Researcher: A methionine on a helix, with aromatic and charged residues around it, marks this site on Replication factor A protein 3 from Mortierellaceae.

The target sequence, possibly one domain of the protein, is: MSLPTTKRINSAMLQSNIGETVRFVGELKGRQDNVATFLSSDKGTVMVHMSDGAQYGTKYMEIIGTVNGDRSINEMTSSNFGHSFDLETYDAMIVKAQKFPSVFT

The starting minibinder is: EKKEISEEELKKLLREEVEKKRKEIKAFREEEAKKKEEYEEYRERRREEFKRREKERVFRFFENILRRYRFRSRRMREIFLYVFEEMLELIAAL

Modelled complex:
């Protein structure tokens, strides 16, 4: 059995991935209750529904979760990406990787 | 605390990873060739699994550079992205 992989997306790609499990990296901008607001690598705003007990410990976070119909993400797990991260270059990585769909399947 | 990396250090880091990946792909192809008497369907499935795994490893390697280092110039960013795409091309060509 191969280890499952999750597609790396930015905010512009959420609509086409509704219902899918995705990997998202963003800058934590705020939190109200269990809903976190992120700035995406393409500068869009992404709402994340935090899992119970989730702790977003750094300014930049990786979120793995399912995409809702309203383009929010239901978080399944998270990873701290640190207090500085080059989101702009990361977005360019995502965009370039779209040229290689055979490695995303 | 994020470290500054020079253009020369970045080039060395990326060159070493490209060379490592080329060796890993070569070893995979050699192992695949030794099993040429095995079913082609099984070999194709293993190739797709290898490609998926290696693409994830490449993504993680480049992400980790962005987590650890600050680039001083646009040229360094361009080198970084060029090599990233080159490594994805290596995997796609398998």
């Amino acid at each position: 059995m191969s280890l499952p992989t999750t597609k790396r997306i930015n905010s512009a790609m959420l609509q086409s991935n509704i219902g899918e499990t995705v990997r998202f990296v963003g800058e934590l901008k705020g939190r109200q209750d269990n809903v976190a607001t992120f700035l995406s690598s393409d500068k869009g705003t992404v709402m994340v529904h935090m899992s119970d007990g989730a702790q977003y410990g750094t300014k930049y976070m990786e979120i793995i979760g399912t995409v809702n119909g309203d383009r929010s993400i239901n978080e399944m797990t998270s990873s701290n990406f640190g207090h500085s991260f080059d989101l702009e270059t990361y977005d360019a990585m995502i965009v370039k990787a779209q040229k290689f769909p055979s490695v995303f399947t | 605390e994020k470290k500054e990396i020079s253009e020369e250090e970045l080039k060395k880091l990326l060159r070493e990873e490209v060379e490592k990946k080329r060796k890993e792909i070569k070893a995979f192809r050699e192992e695949e060739a030794k099993k040429k008497e095995e079913y082609e369907e099984y070999r194709e499935r293993r190739r797709e699994e290898f490609k998926r795994r290696e693409k994830e490893r490449v993504f993680r390697f480049f992400e980790n550079i962005l987590r650890r280092y600050r680039f001083r110039s646009r040229r360094m960013r361009e080198i970084f992205l060029y090599v990233f795409e080159e490594m994805l091309e290596l995997i796609a060509a398998l």

How do they meet?

Modeller: That methionine, target M93, touches F59 and F62 on binder helix 2 and F80, L81 and F84 on binder helix 3. Nearby, binder glutamates pair with target R8, R23, K96 and K99. All structures and binding outcomes here are computed predictions, with nothing measured at the bench.

Researcher: What happens with E85→K and E89→Q on helix 3?

Modeller: Computed binding goes down sharply from the starting design, our reference. Both positions still touch target F100, but the salt bridges from E85 to target K96 and K99 disappear. A lysine beside those lysines may be repelled, though this variant doesn't separate the two changes.

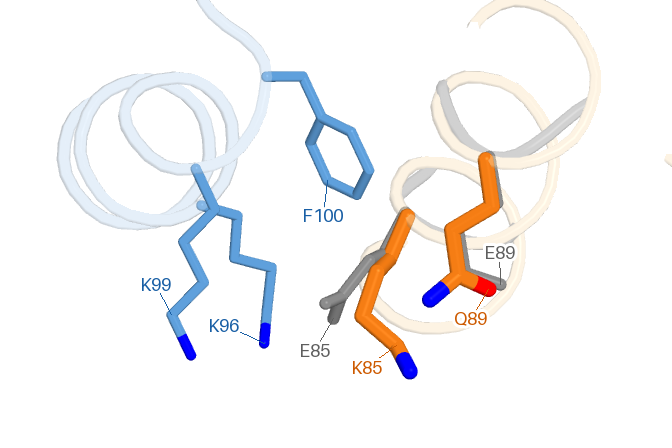
E85→K and E89→Q near target K96, K99 and F100, with old side chains gray, new ones orange and target residues blue. Here and below, any dashes link polar atoms that lie close in one sampled model; the text counts only contacts that most of the models share.

Researcher: And E89→D alone?

Modeller: It sends computed binding far down. Aspartate keeps the charge and, like glutamate, lies against target F100. Its shorter reach may matter, but the contacts don't explain the loss.

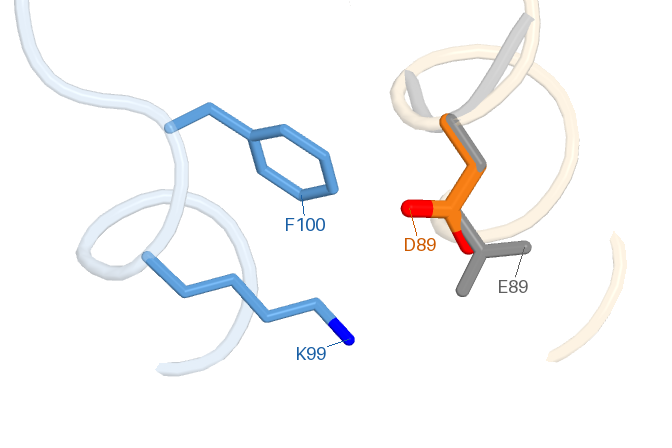
E89→D beside target K99 and F100.

Researcher: How about K2→Q, in the binder's opening loop, with L81→V on helix 3?

Modeller: Computed binding drops steeply. Position 2 lets go of target S84, and the smaller valine keeps target A92 and K96 but loses T89 and M93. Binder E63 also loses its hydrogen bond to target Y90. Either change could be responsible.

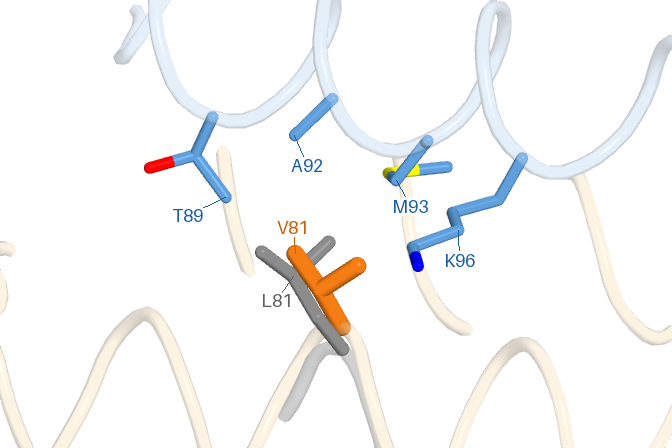
L81→V among target T89, A92, M93 and K96.

Researcher: What does K2→Q do by itself?

Modeller: Computed binding again goes far down. The contact with target S84 is gone, and binder R77 comes away from target T89. This change suffices for a large loss in this reference, so the previous variant says little about valine.

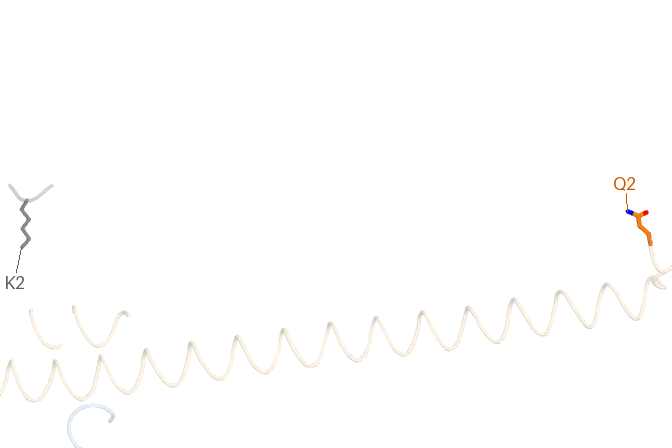
K2→Q, with the old binder overlaid on the new pose and no target residue near enough to draw.

Researcher: What about L88→M on helix 3?

Modeller: Computed binding holds level, so leucine stays. Methionine keeps target F100 but gives up A97, which binder F84 picks up. A flexible hydrophobic side chain seems an adequate substitute here.

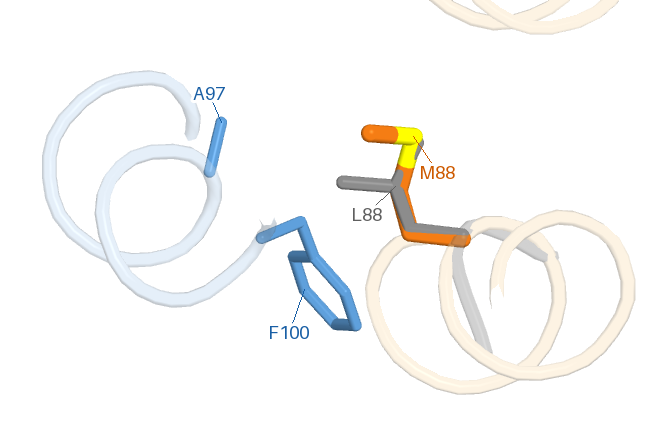
L88→M beside target A97 and F100.

Researcher: Suppose L66→F on helix 2 comes with E89→Q.

Modeller: There is no real shift in computed binding. The ring keeps target F85, T89 and Y90 and adds M93, while binder E63 and R67 lose their hydrogen bonds to target Y90 and the N80 backbone. Those effects may cancel. Q89 still meets target F100, and its tolerance here casts suspicion on E85→K in the earlier pair.

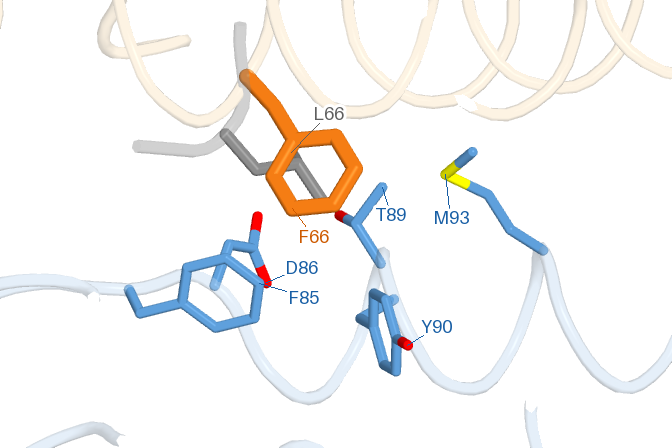
L66→F among target F85, D86, T89, Y90 and M93.

Researcher: And F59→G on helix 2?

Modeller: Computed binding falls a long way. F59 rests against target R8 and M93, whereas the glycine variant cannot be placed reliably, so its contacts are unknown. Removing the ring probably costs central packing and may loosen the helix.

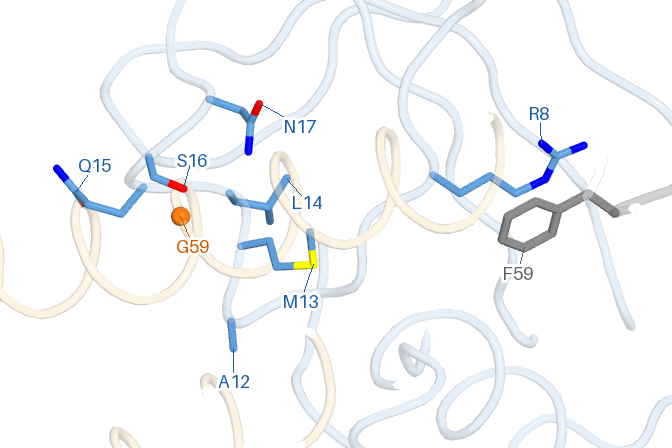
F59→G overlaid on the earlier design's pose, with target R8 and A12 through N17.

Researcher: What if K2→Q is paired with K51→T on helix 2?

Modeller: Computed binding goes down heavily. Q2 does retain target S84 this time, and neither residue at 51 makes a lasting contact. Binder R77 loses target T89 again, but the contacts offer little explanation for so large a fall.

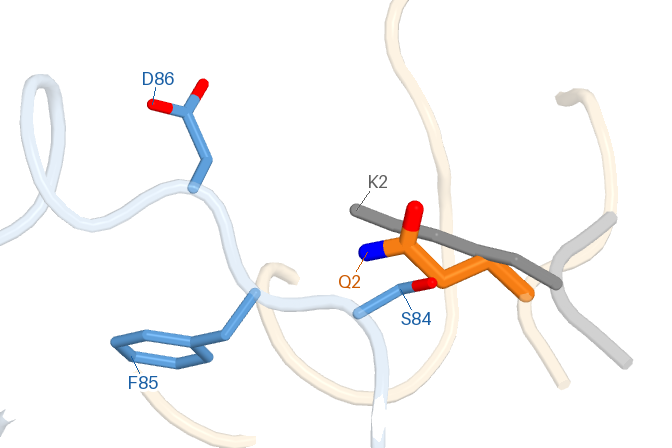
K2→Q near target S84, F85 and D86.

Researcher: How do L81→S and E89→K fare?

Modeller: They take computed binding far down. Of leucine's target partners, T89, A92, M93 and K96, the small polar serine keeps only K96. K89 still touches target F100 but brings positive charge toward a helix bearing lysines. Lost packing and repulsion are both plausible causes.

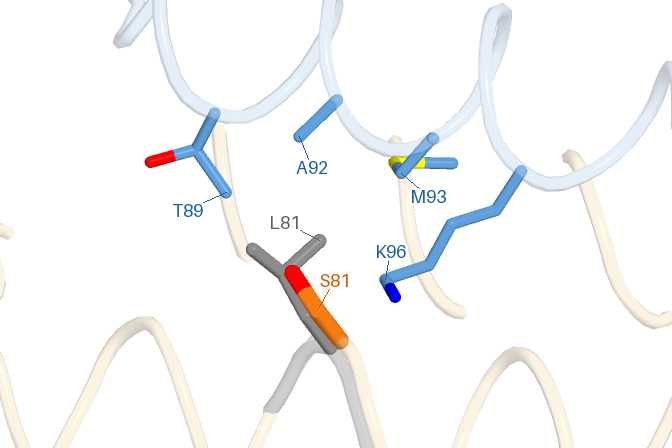
L81→S facing target T89, A92, M93 and K96.

Researcher: What does E85→W do?

Modeller: It leaves computed binding about the same. Tryptophan forfeits the salt bridges but still lies against target K96, K99 and F100. Those bridges therefore seem dispensable when a broad ring can cover the same side chains.

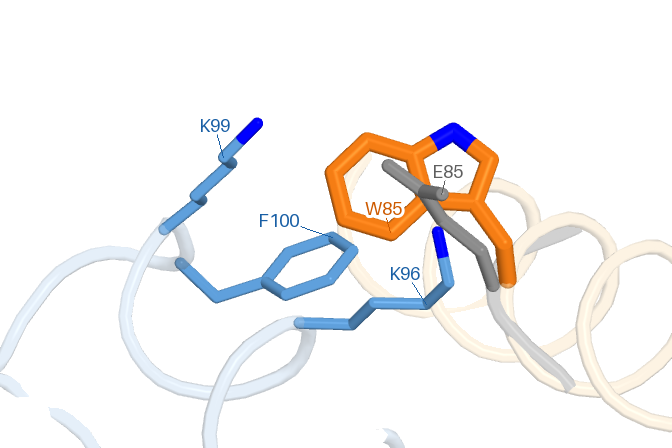
E85→W beside target K96, K99 and F100.

Researcher: And K55→G on helix 2?

Modeller: Computed binding goes up, and this variant becomes the reference. Lysine leans on target F104, while glycine only grazes V103 and F104. Binder L88 now reaches target F104, I91 reaches target V103, and F84 reaches target K96. Removing the side chain may let helix 3 settle against the target's tail, outweighing the contacts lost from binder K2, R77 and L81 to target S84, T89 and M93, respectively.

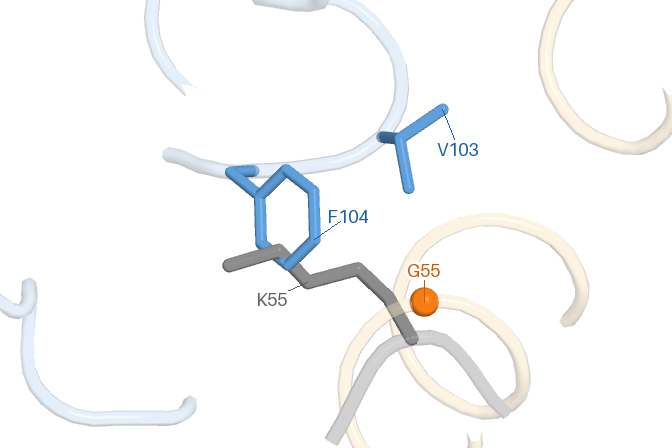
K55→G near target V103 and F104.

Researcher: With G55 carried forward, what about L94→V?

Modeller: Computed binding is essentially unchanged. Neither side chain at this loop end of the binder engages the target steadily. Binder R60 loses its salt bridge to target E62 at no evident cost.

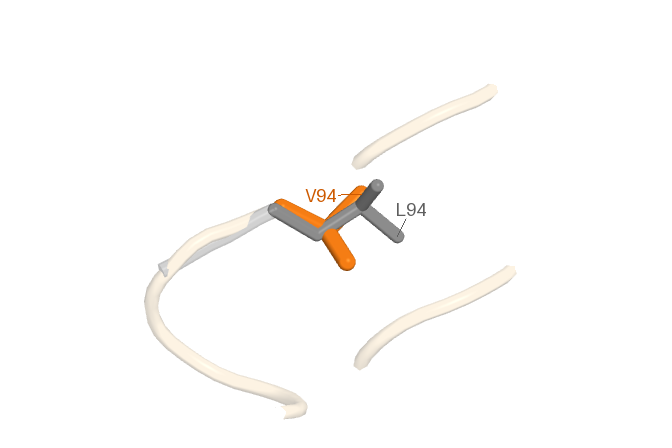
L94→V, with no target residue close enough to show.

Researcher: What about K51→R with F84→L on helix 3?

Modeller: Computed binding goes down. Position 51 moves from brushing target S102 and V103 to resting on S102. At 84, leucine keeps target M93 but loses K96. The missing ring may be the cause, though neither change is isolated.

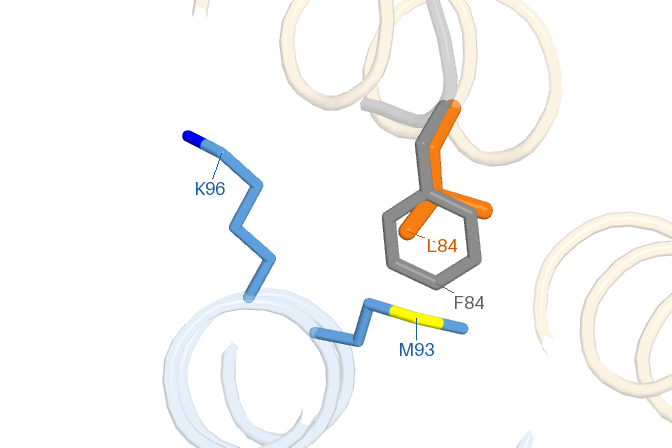
F84→L beside target M93 and K96.

Researcher: And R60→H on helix 2 with L81→F?

Modeller: The pair leaves computed binding roughly where it is. Histidine removes a positive charge near target R8 and R23, but also the salt bridge to target E62. F81 regains target M93, while binder E85 and A92 slip off target F100. These trades may balance out.

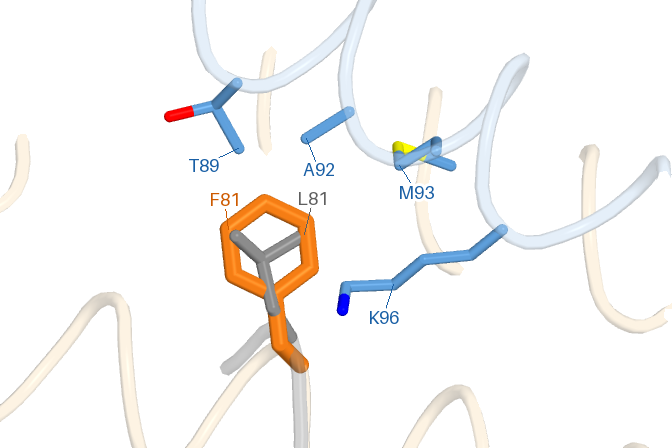
L81→F among target T89, A92, M93 and K96.

Researcher: How about R57→K on helix 2 with L88→F?

Modeller: Computed binding stays about even. Position 57 has no stable partner either way. F88 adds target A97 and V103 to leucine's F100 and F104, while binder A92 loses target F100. There seems to be room for a ring, without a clear benefit.

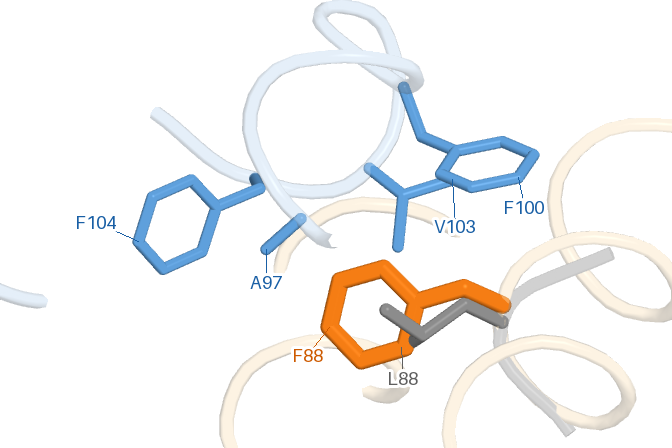
L88→F among target A97, F100, V103 and F104.

Researcher: What follows from E56→P and L66→Y, both on helix 2?

Modeller: A large fall in computed binding. Position 56 trades its salt bridge with target R8 and contact with T5 for target F104, and proline may distort the helix. Y66 adds target M93, but binder R67 loses its hydrogen bond to target N80. Phenylalanine at 66 does likewise without a fall, so I suspect proline, although tyrosine's hydroxyl could contribute.

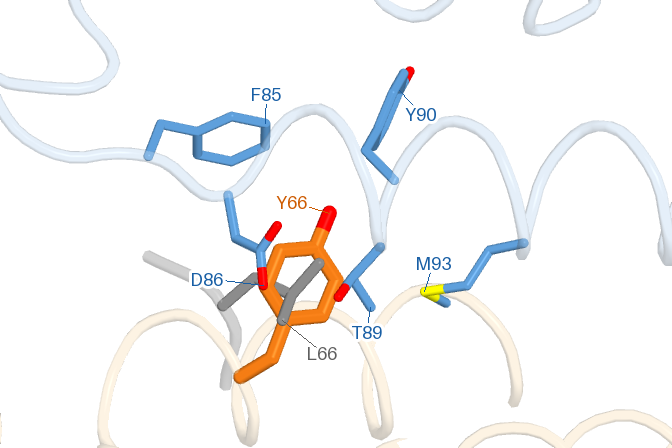
L66→Y among target F85, D86, T89, Y90 and M93.

Researcher: What does G55→R do?

Modeller: Computed binding goes down steeply. Arginine forms hydrogen bonds to the backbone of target A97 and F100, yet binder F59 and L88 both lose target F104. Like lysine, a long side chain here seems to obstruct hydrophobic packing against the tail.

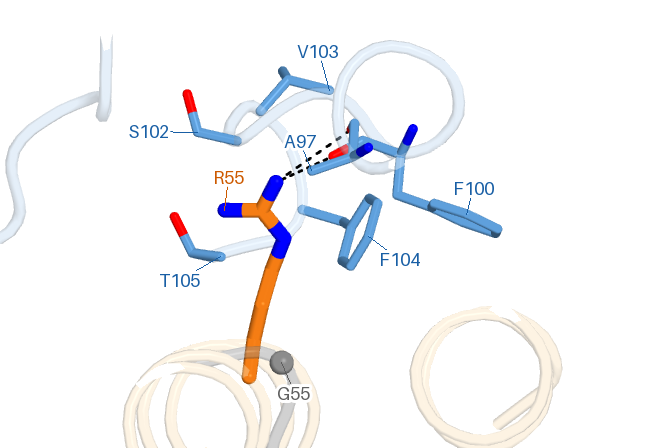
G55→R near target A97, F100 and S102 through T105.

Researcher: And R77→H on helix 3?

Modeller: Computed binding hardly moves, so arginine stays. Its salt bridge to target D86 gives way to hydrogen bonds with target D86 and T89, apparently a comparable way to satisfy this polar patch.

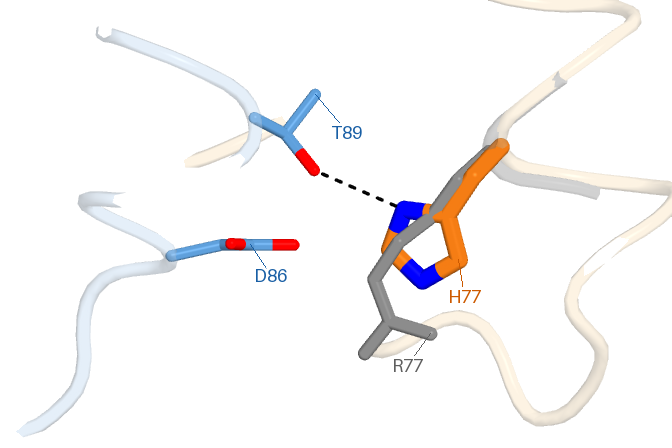
R77→H beside target D86 and T89.

Researcher: What about K2→Q with E37→G, also in a binder loop?

Modeller: Computed binding goes up greatly, making this the reference. K2 has no steady partner in the G55 design, whereas Q2 rests on target S84 and hydrogen-bonds to its backbone. Position 37 makes no lasting contact before or after, though glycine could alter how the loop turns. Since K2→Q alone hurts the starting design, its effect may depend on G55, G37 or both, and neither new change can claim the gain alone.

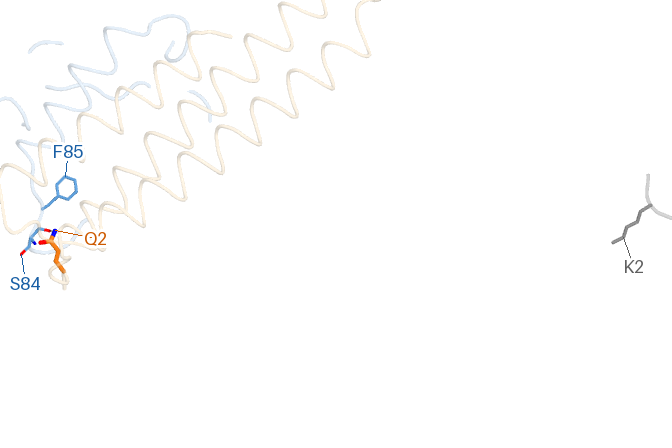
K2→Q near target S84 and F85, with the old binder overlaid on the new pose.

Researcher: Which design comes out best overall?

Modeller: That one, carrying K2→Q, E37→G and K55→G. Its computed binding is far above the start's, and its interface is predicted with confidence.

Its sequence is: EQKEISEEELKKLLREEVEKKRKEIKAFREEEAKKKGEYEEYRERRREEFKRREGERVFRFFENILRRYRFRSRRMREIFLYVFEEMLELIAAL

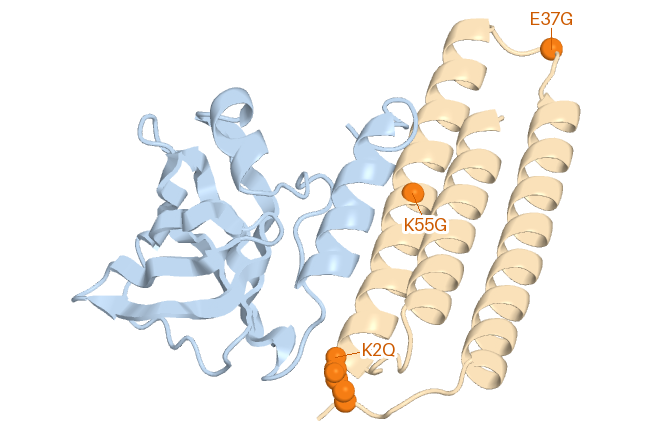
The whole final complex, with the target pale blue, the binder pale orange and the changed positions 2, 37 and 55 as orange spheres.

Researcher: So what does this target want from a binder?

Modeller: The predictions favor a hydrophobic face across two helices. Aromatic binder residues F59, F62, F80 and F84 surround target M93, with leucine or a similarly substantial nonpolar side chain at 66 and 81. Binder L88, I91 and A92 cover target F100, V103 and F104, and glycine at 55 appears to make room for that packing.

Around this face, the favored design sets binder E56 and E63 against target R8, binder R67 against the target N80 backbone, and a hydrogen-bond donor at 77 against target D86. Position 85 accepts glutamate or tryptophan beside the target's lysines. Glutamine at 2 is favored only alongside G37 and G55.

The predictions argue against stripping the ring from 59, a long basic residue at 55, and aspartate at 89. Less certainly, because the changes come in pairs, they disfavor lysine at 85 or 89, smaller side chains at 81 or 84, and proline at 56.